Engineer: The target is the Escherichia coli DNA polymerase Y-family little finger domain-containing protein.

Target sequence: MWERSQGIDERDVNSERLRKSVGVERTMAEDIHHWSECEAIIERLYPELERRLAKVKPDLLIARQGVKLKFDDFQQTTQEHVWPRLNKSDLIATARKTWDERRGGRGVRLVGLHVTLLDPQMERQLVLGL

Starting binder: YNRRYRVLREEEFTALGYNIRISVYENGVEARAVREGSKRPLAPRIHEDVDYLSEDEIEDLVEDVKEDLLEMVKEHLAA

A model of the two together, with the target as the first chain:
């Protein structure tokens, strides 16, 4: 049983898990130049992101998800959007769009996946509004 | 996430041929592995931004992130 200050211990019913965001990424030993290589990296990263998220949000509900690419000229780009629940197909589609529209023929040095979680206060307000 | 905050504490060690660094900030935890002797980070990185965690909860998060980072490194080596 938990020993807590008043602000925390009211909380077995009321406690908050206050993660704002979770991200996983990988820098490759050699830059990649083909979409199939990028997709393969995402396939390996996604289970790791899902595992991390599930520890704090077992229902996998989120506010936003997105991807990061870093290029061989050290520039990076992030594409993230409002999204209700962690979803691999959307992350792959987002990465494909980023790859097609922003890479400009450069090699890719890093691939990352990222989620932003809902503010616990906002979630509470939404539940109350039902 | 590239924003830098004051580092409150750090843990460093070597495992599996990587230098492992766990950094605790006012608003987050970052875990990173870099292959020894490499100019390029070759290993996974985990970061989590947080609010409103007690010191005990931060210590739990640090151990949790460390375990997951090491698992990612092992999977990288097995591939």
């Amino acid at each position: 049983m938990w020993e807590r200050s008043q602000g925390i211990d009211e909380r077995d019913v009321n406690s908050e898990r206050l993660r704002k965001s979770v991200g996983v990424e990988r820098t490759m030993a050699e830059d990649i130049h083909h979409w199939s290589e990028c997709e393969a990296i995402i396939e390996r990263l996604y289970p790791e992101l899902e595992r991390r998220l599930a520890k704090v949000k077992p229902d996998l509900l989120i506010a936003r998800q997105g991807v990061k690419l870093k290029f061989d000229d050290f520039q990076q780009t992030t594409q993230e959007h409002v999204w209700p629940r962690l979803n691999k197909s959307d992350l792959i589609a987002t990465a494909r769009k980023t790859w097609d529209e922003r890479r400009g023929g450069r090699g890719v040095r890093l691939v990352g996946l990222h989620v932003t979680l809902l503010d616990p206060q906002m979630e509470r307000q939404l539940v109350l509004g039902l | 996430y590239n924003r830098r905050y004051r580092v409150l504490r750090e843990e460093e060690f070597t495992a599996l041929g990587y230098n492992i660094r766990i950094s605790v900030y006012e608003n987050g935890v970052e875990a990173r592995a870099v292959r020894e002797g490499s100019k390029r980070p070759l290993a996974p990185r985990i970061h989590e931004d947080v609010d409103y965690l007690s010191e005990d909860e931060i210590e739990d998060l640090v151990e949790d992130v460390k375990e997951d980072l090491l698992e990612m490194v092992k999977e990288h080596l097995a591939a």

Analyst: All structures and binding effects here are computational predictions, not experimental measurements.

Engineer: Suppose Asp51Leu is introduced into the binder. What happens to binding?

Analyst: It is predicted to weaken. The binder's loop residue Asp51 forms a salt bridge with target Lys20 and a backbone hydrogen bond with target Leu18. Leucine cannot keep the charge pair, a possible cause, though the candidate has no reliable placement.

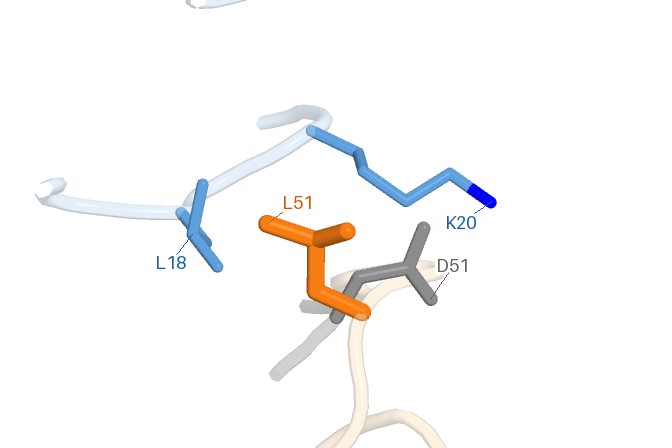
Asp51Leu overlaid on the baseline near target Leu18 and Lys20, with the old side chain gray, the new one orange and target residues blue. In every panel, a dashed line is a polar contact in that particular model; the text goes by what most predictions agree on, which may be fewer bonds.

Engineer: Does the binder bind better with Ala43Glu?

Analyst: No, the prediction is far worse. Ala43, in the binder's fourth strand, only grazes target Thr27. The candidate's position is uncertain, and that faint contact doesn't explain the drop.

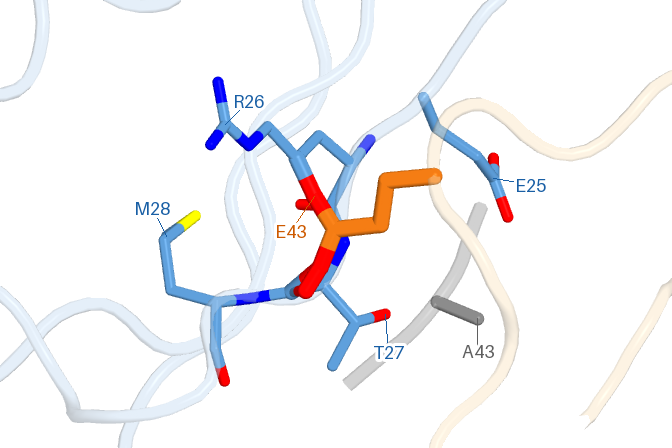
Ala43Glu near target Glu25, Arg26, Thr27 and Met28.

Engineer: How does Ile46Leu affect the favourability of binding?

Analyst: It goes down in the model. Binder Ile46 brushes target Gly23, Val24 and Arg52. No dependable complex emerges, but isoleucine's branching near the backbone may suit this strand better.

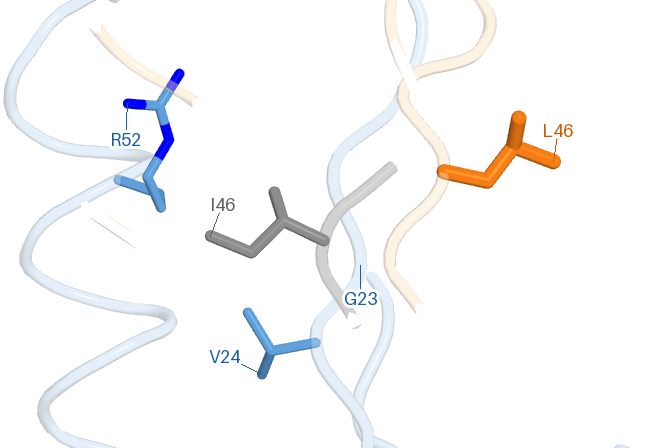
Ile46Leu overlaid near target Gly23, Val24 and Arg52.

Engineer: Is the candidate with Arg40Leu and Asp51Ser a poorer binder than the baseline?

Analyst: Yes, it is predicted to be poorer, with no clear docking position. Binder Arg40 reaches from a loop to pair with target Asp31 and hydrogen-bond to the backbone of Met28 and Ala29. Leucine can do neither, and Ser51 gives up the charge facing target Lys20. Either could matter.

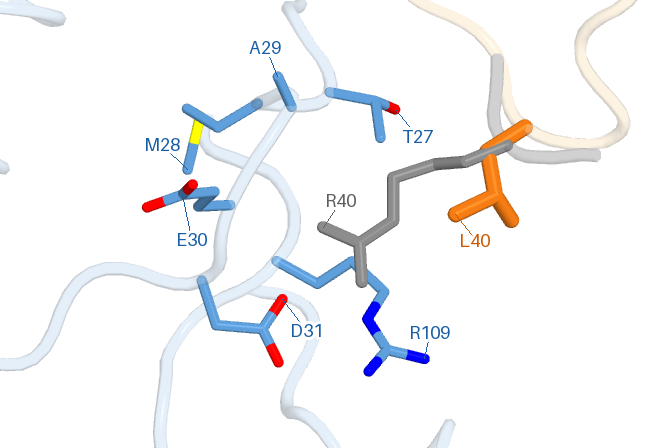
Arg40Leu overlaid near target Met28, Ala29 and Asp31.

Engineer: Suppose we introduce Arg40Gln and Asp49Ala. What happens?

Analyst: Modelled binding weakens, and the placement is unreliable. Glutamine can donate hydrogen bonds but has no charge for target Asp31. In the binder loop after the strand, Ala49 lacks aspartate's side-chain hydrogen bond to target Ser21. The effects can't be separated.

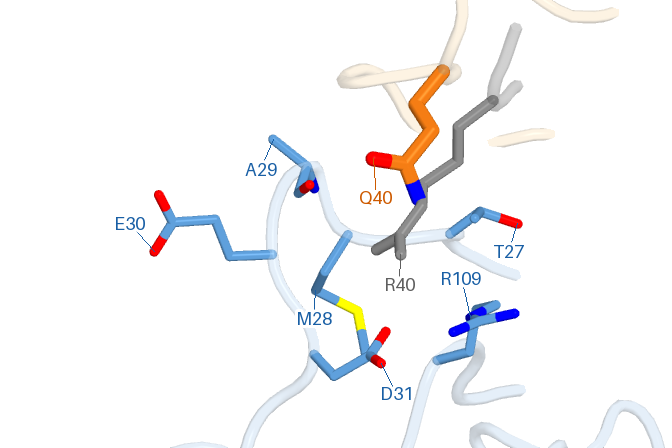
Arg40Gln near target Met28, Ala29 and Asp31.

Engineer: Is binding better with Asp64Glu?

Analyst: No, it is expected to be worse. Asp64, on the binder's helix, forms salt bridges with target Arg52 and Lys55. Glutamate keeps the charge, so its extra length may be the problem, though no trustworthy structure shows this.

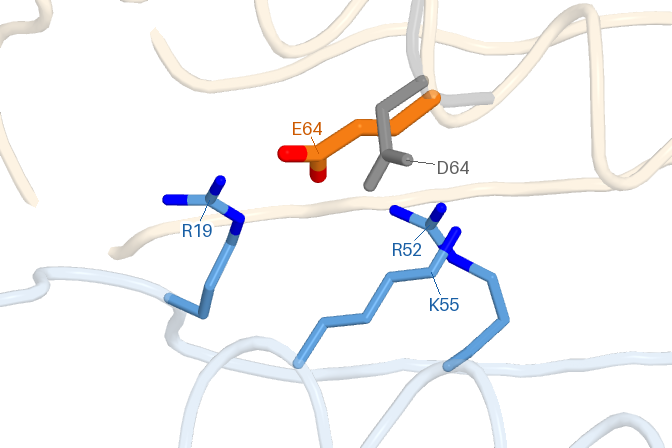
Asp64Glu overlaid near target Arg19, Arg52 and Lys55.

Engineer: How do Asp51Asn and Val65Thr affect favourability?

Analyst: The computed favourability falls, and the binder finds no convincing position. Asn51 again removes the charge facing target Lys20, while Thr65 makes a helix position that skims target Arg52 more polar. Neither can be blamed alone.

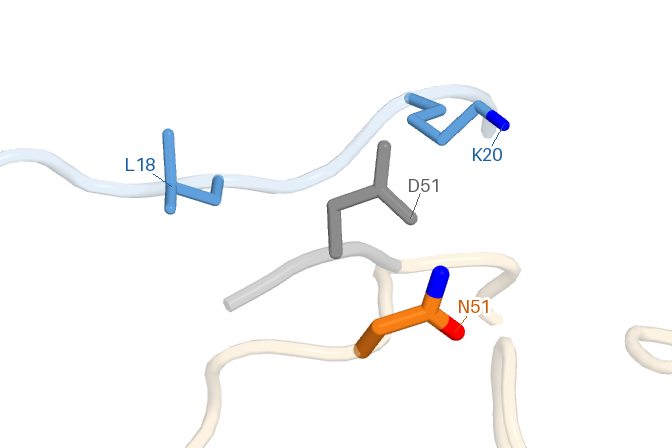
Asp51Asn overlaid near target Leu18 and Lys20.

Engineer: Is the Pro44Phe candidate poorer than the baseline?

Analyst: No, it is predicted to bind far better, and becomes the baseline. Binder Pro44 hardly reaches target Glu25, whereas phenylalanine rests against Leu45 and Glu48 on the target's helix. Added buried surface probably helps, and removing proline may regularize the strand. The binder also shifts, bringing its Ile46 and Leu61 against target Arg52, while its Glu48 loses a salt bridge to target Arg19.

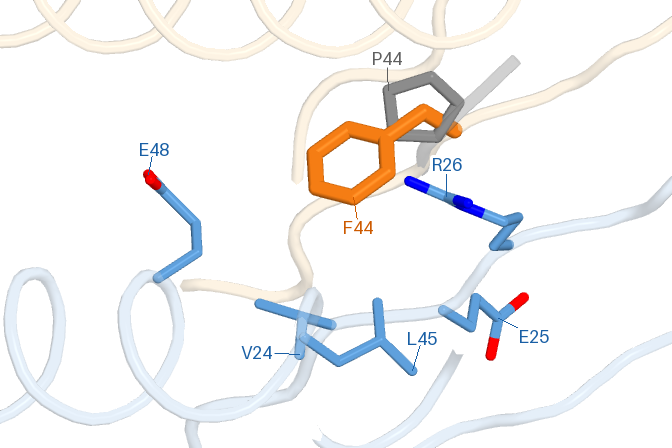
Pro44Phe near target Val24, Leu45 and Glu48.

Engineer: Suppose Leu42Tyr and Glu75Lys are added. What then?

Analyst: Predicted binding weakens greatly. On the binder's strand, Tyr42 touches target Met28 and Ala29 just as leucine does. In the baseline, the helix residue Glu75 pairs with target Arg26 and Arg44, and lysine instead puts a positive charge beside Arg44. Repulsion is plausible, though tyrosine may contribute.

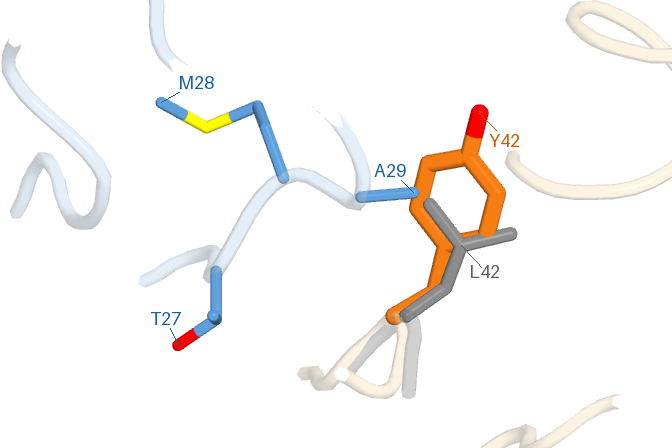
Leu42Tyr near target Thr27, Met28 and Ala29.

Engineer: Do Glu48Asp and His76Met improve binding?

Analyst: No, the model makes it far worse. The binder's loop residue 48 keeps its salt bridge to target Arg52 and adds one to Lys20. However, helix residue 76 largely withdraws from target Ala29, and binder Leu42 loses that contact too. The extra charge pair apparently doesn't compensate.

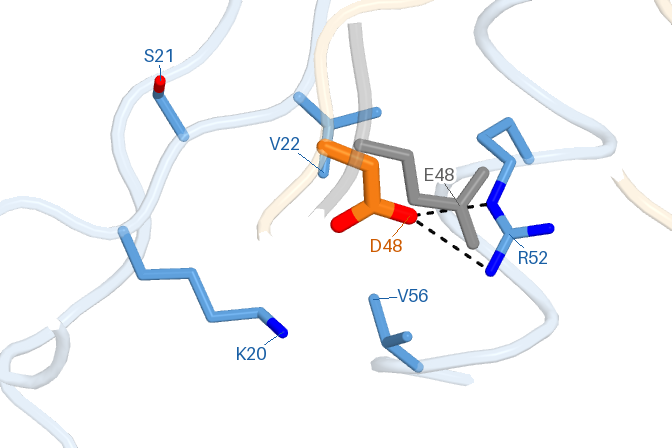
Glu48Asp near target Lys20, Ser21 and Arg52.

Engineer: What does Glu75Arg do to favourability?

Analyst: It is predicted to drop. Arginine lies against target Arg44, but replaces the salt bridges to Arg26 and Arg44 with like-charge proximity. This single mutation suggests that the patch prefers an acid.

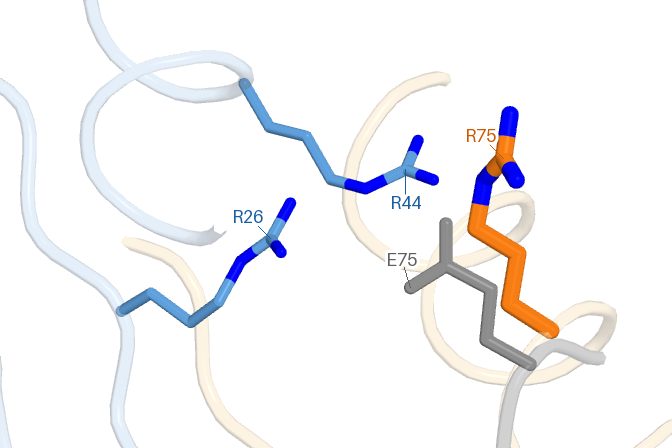
Glu75Arg near target Arg26 and Arg44.

Engineer: Is the candidate with Ile46Tyr and Asp49Gln poorer?

Analyst: Yes, far poorer in the prediction. Tyr46 keeps isoleucine's contacts, reaches target Val24 and hydrogen-bonds to target Glu48, while Gln49 leans on target Lys20. But the binder moves, separating its Phe44 from target Leu45, Leu61 from target Arg52, and Asp64 from target Arg51. The local gains may cost the wider fit.

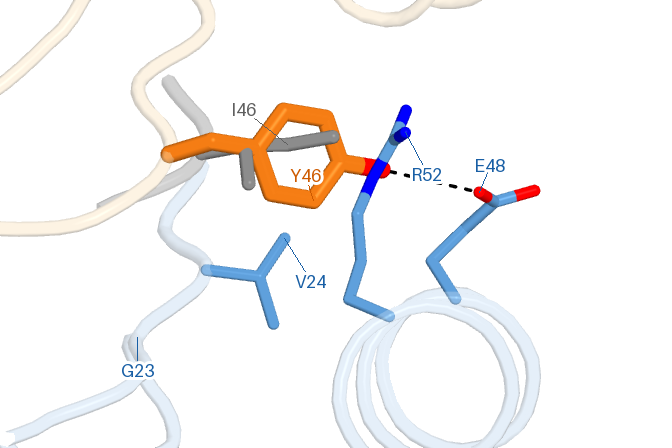
Ile46Tyr near target Val24, Glu48 and Arg52.

Engineer: Suppose His76Glu is introduced. What happens?

Analyst: Little change is expected, so the baseline stays. Contact with target Ala29 fades, while binder Glu48 and Asp49 gain contacts around target Arg19, Lys20 and Val22. These may offset the loss, or histidine may contribute little.

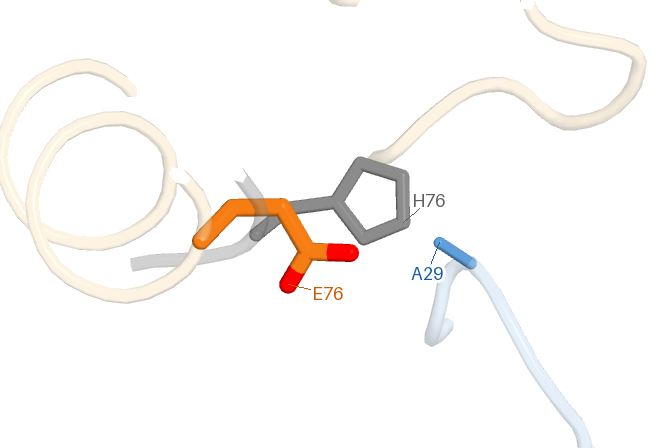
His76Glu near target Ala29.

Engineer: Does it bind better with Asp64Trp and Glu75Tyr?

Analyst: No, predicted binding is far worse. Trp64 lies against target Arg51 and Arg52 without aspartate's salt bridges, and Tyr75 makes no lasting contact. Losing both helix acids probably outweighs the added packing.

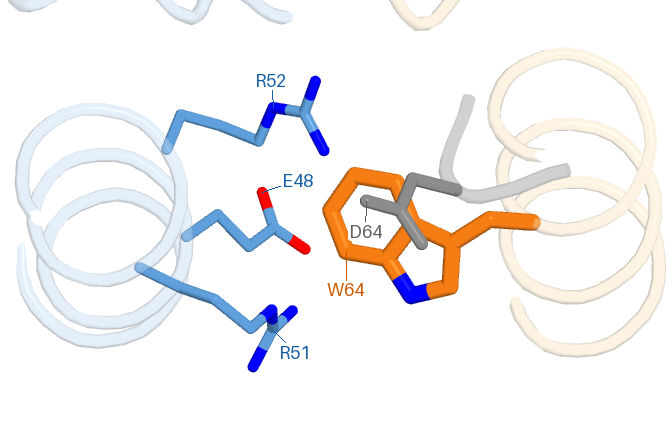
Asp64Trp near target Glu48, Arg51 and Arg52.

Engineer: How is favourability affected by Asp49Asn?

Analyst: It falls sharply in the model, leaving no reliable placement. In the baseline, binder Asp49 only skims target Arg19 and Ser21, so contacts don't explain this. Its charge may matter near that basic loop.

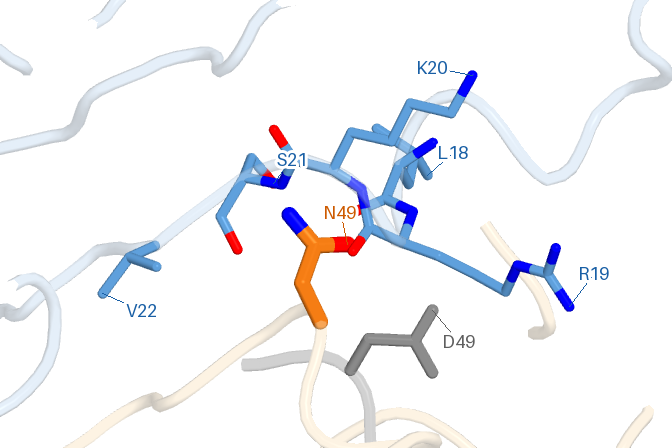
Asp49Asn overlaid near target Arg19, Lys20 and Ser21.

Engineer: Is the Glu75Asp candidate a poorer binder?

Analyst: No, it is predicted to be about equivalent, and isn't carried forward. The shorter acid loses target Arg26 but still pairs with Arg44, so charge seems more important here than reach.

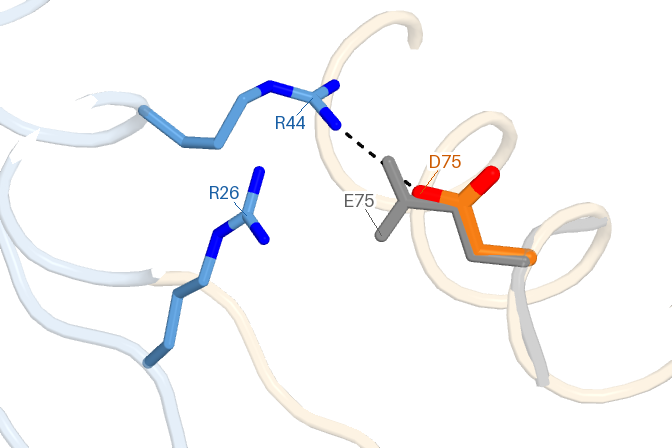
Glu75Asp near target Arg26 and Arg44.

Engineer: Suppose Glu48Asp is introduced alone. What happens?

Analyst: Binding is expected to weaken. Binder Asp48 loses the salt bridge to target Arg52 and just brushes Ser21. That bridge survives in the candidate with His76Met, which also fares worse, so its loss may be only part of the explanation.

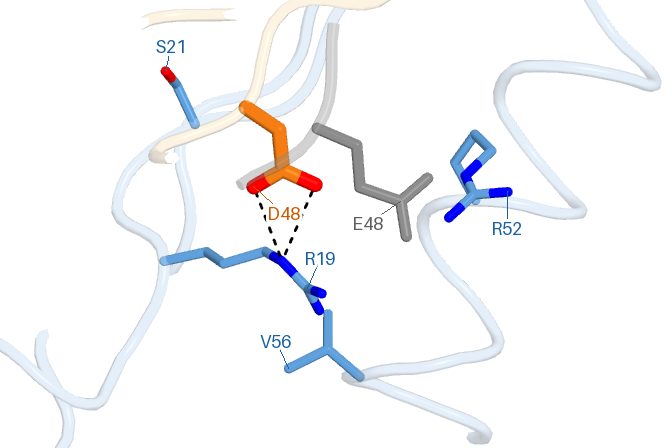
Glu48Asp near target Arg19, Ser21 and Arg52.

Engineer: Does it bind better with Ala43Glu and His47Ser?

Analyst: Yes, it is predicted to bind better, and becomes the baseline. Binder Glu43 keeps the baseline's backbone pairing with target Thr27 and adds a side-chain hydrogen bond and packing there. Further along the strand, Ser47 retains histidine's contacts with target Gly23, though binder Phe44 loses target Leu45. Neither mutation earns sole credit. Ala43Glu fares badly in the starting design, so its effect probably depends on Phe44, Ser47 or both.

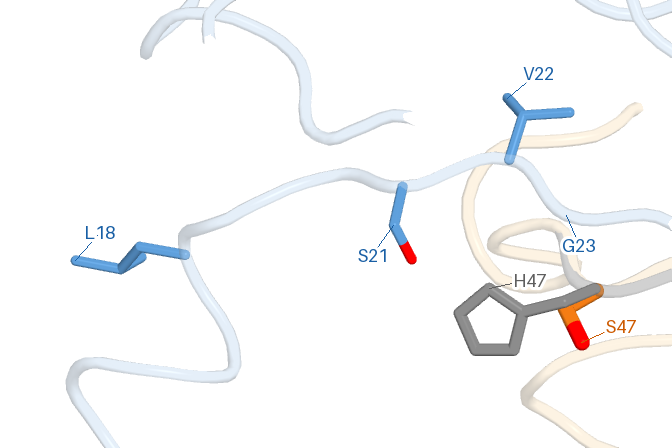
His47Ser near target Ser21, Val22 and Gly23.

Engineer: Which design is best overall?

Analyst: The one carrying Ala43Glu, Pro44Phe and His47Ser. It is predicted to bind far better than the start, with a confidently modelled interface.

Final binder: YNRRYRVLREEEFTALGYNIRISVYENGVEARAVREGSKRPLEFRISEDVDYLSEDEIEDLVEDVKEDLLEMVKEHLAA

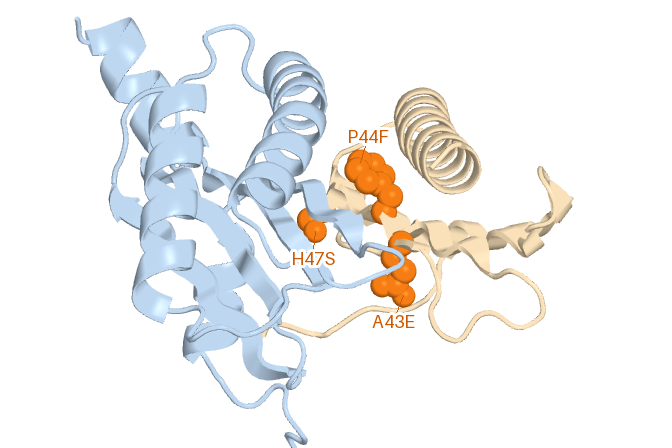
The final complex, with the target pale blue, the binder pale orange and mutated side chains as orange spheres.

Engineer: What does this target want from a binder?

Analyst: The predictions favor a strand whose backbone pairs with the target's, joining binder positions 43, 45 and 47 to target Thr27, Glu25 and Gly23. Between them, they favor an aromatic Phe44 against target Val24 and Glu48, and Ile46 against target Arg52.

Complementary charges surround that strand. Binder Arg40 and Arg45 meet target Asp31 and Glu25, while binder Glu48, Asp60 and Asp64 meet the basic patch of Arg51, Arg52 and Lys55. Position 75 takes either acid, facing target Arg44.

The predictions disfavor proline at 44, positive charge at 75, neutralizing Asp49 or, in the starting design, Asp51, and changing the acid's length at 48 or 64. Extra contacts are no guarantee, especially when they come with a displaced binder or lost salt bridges.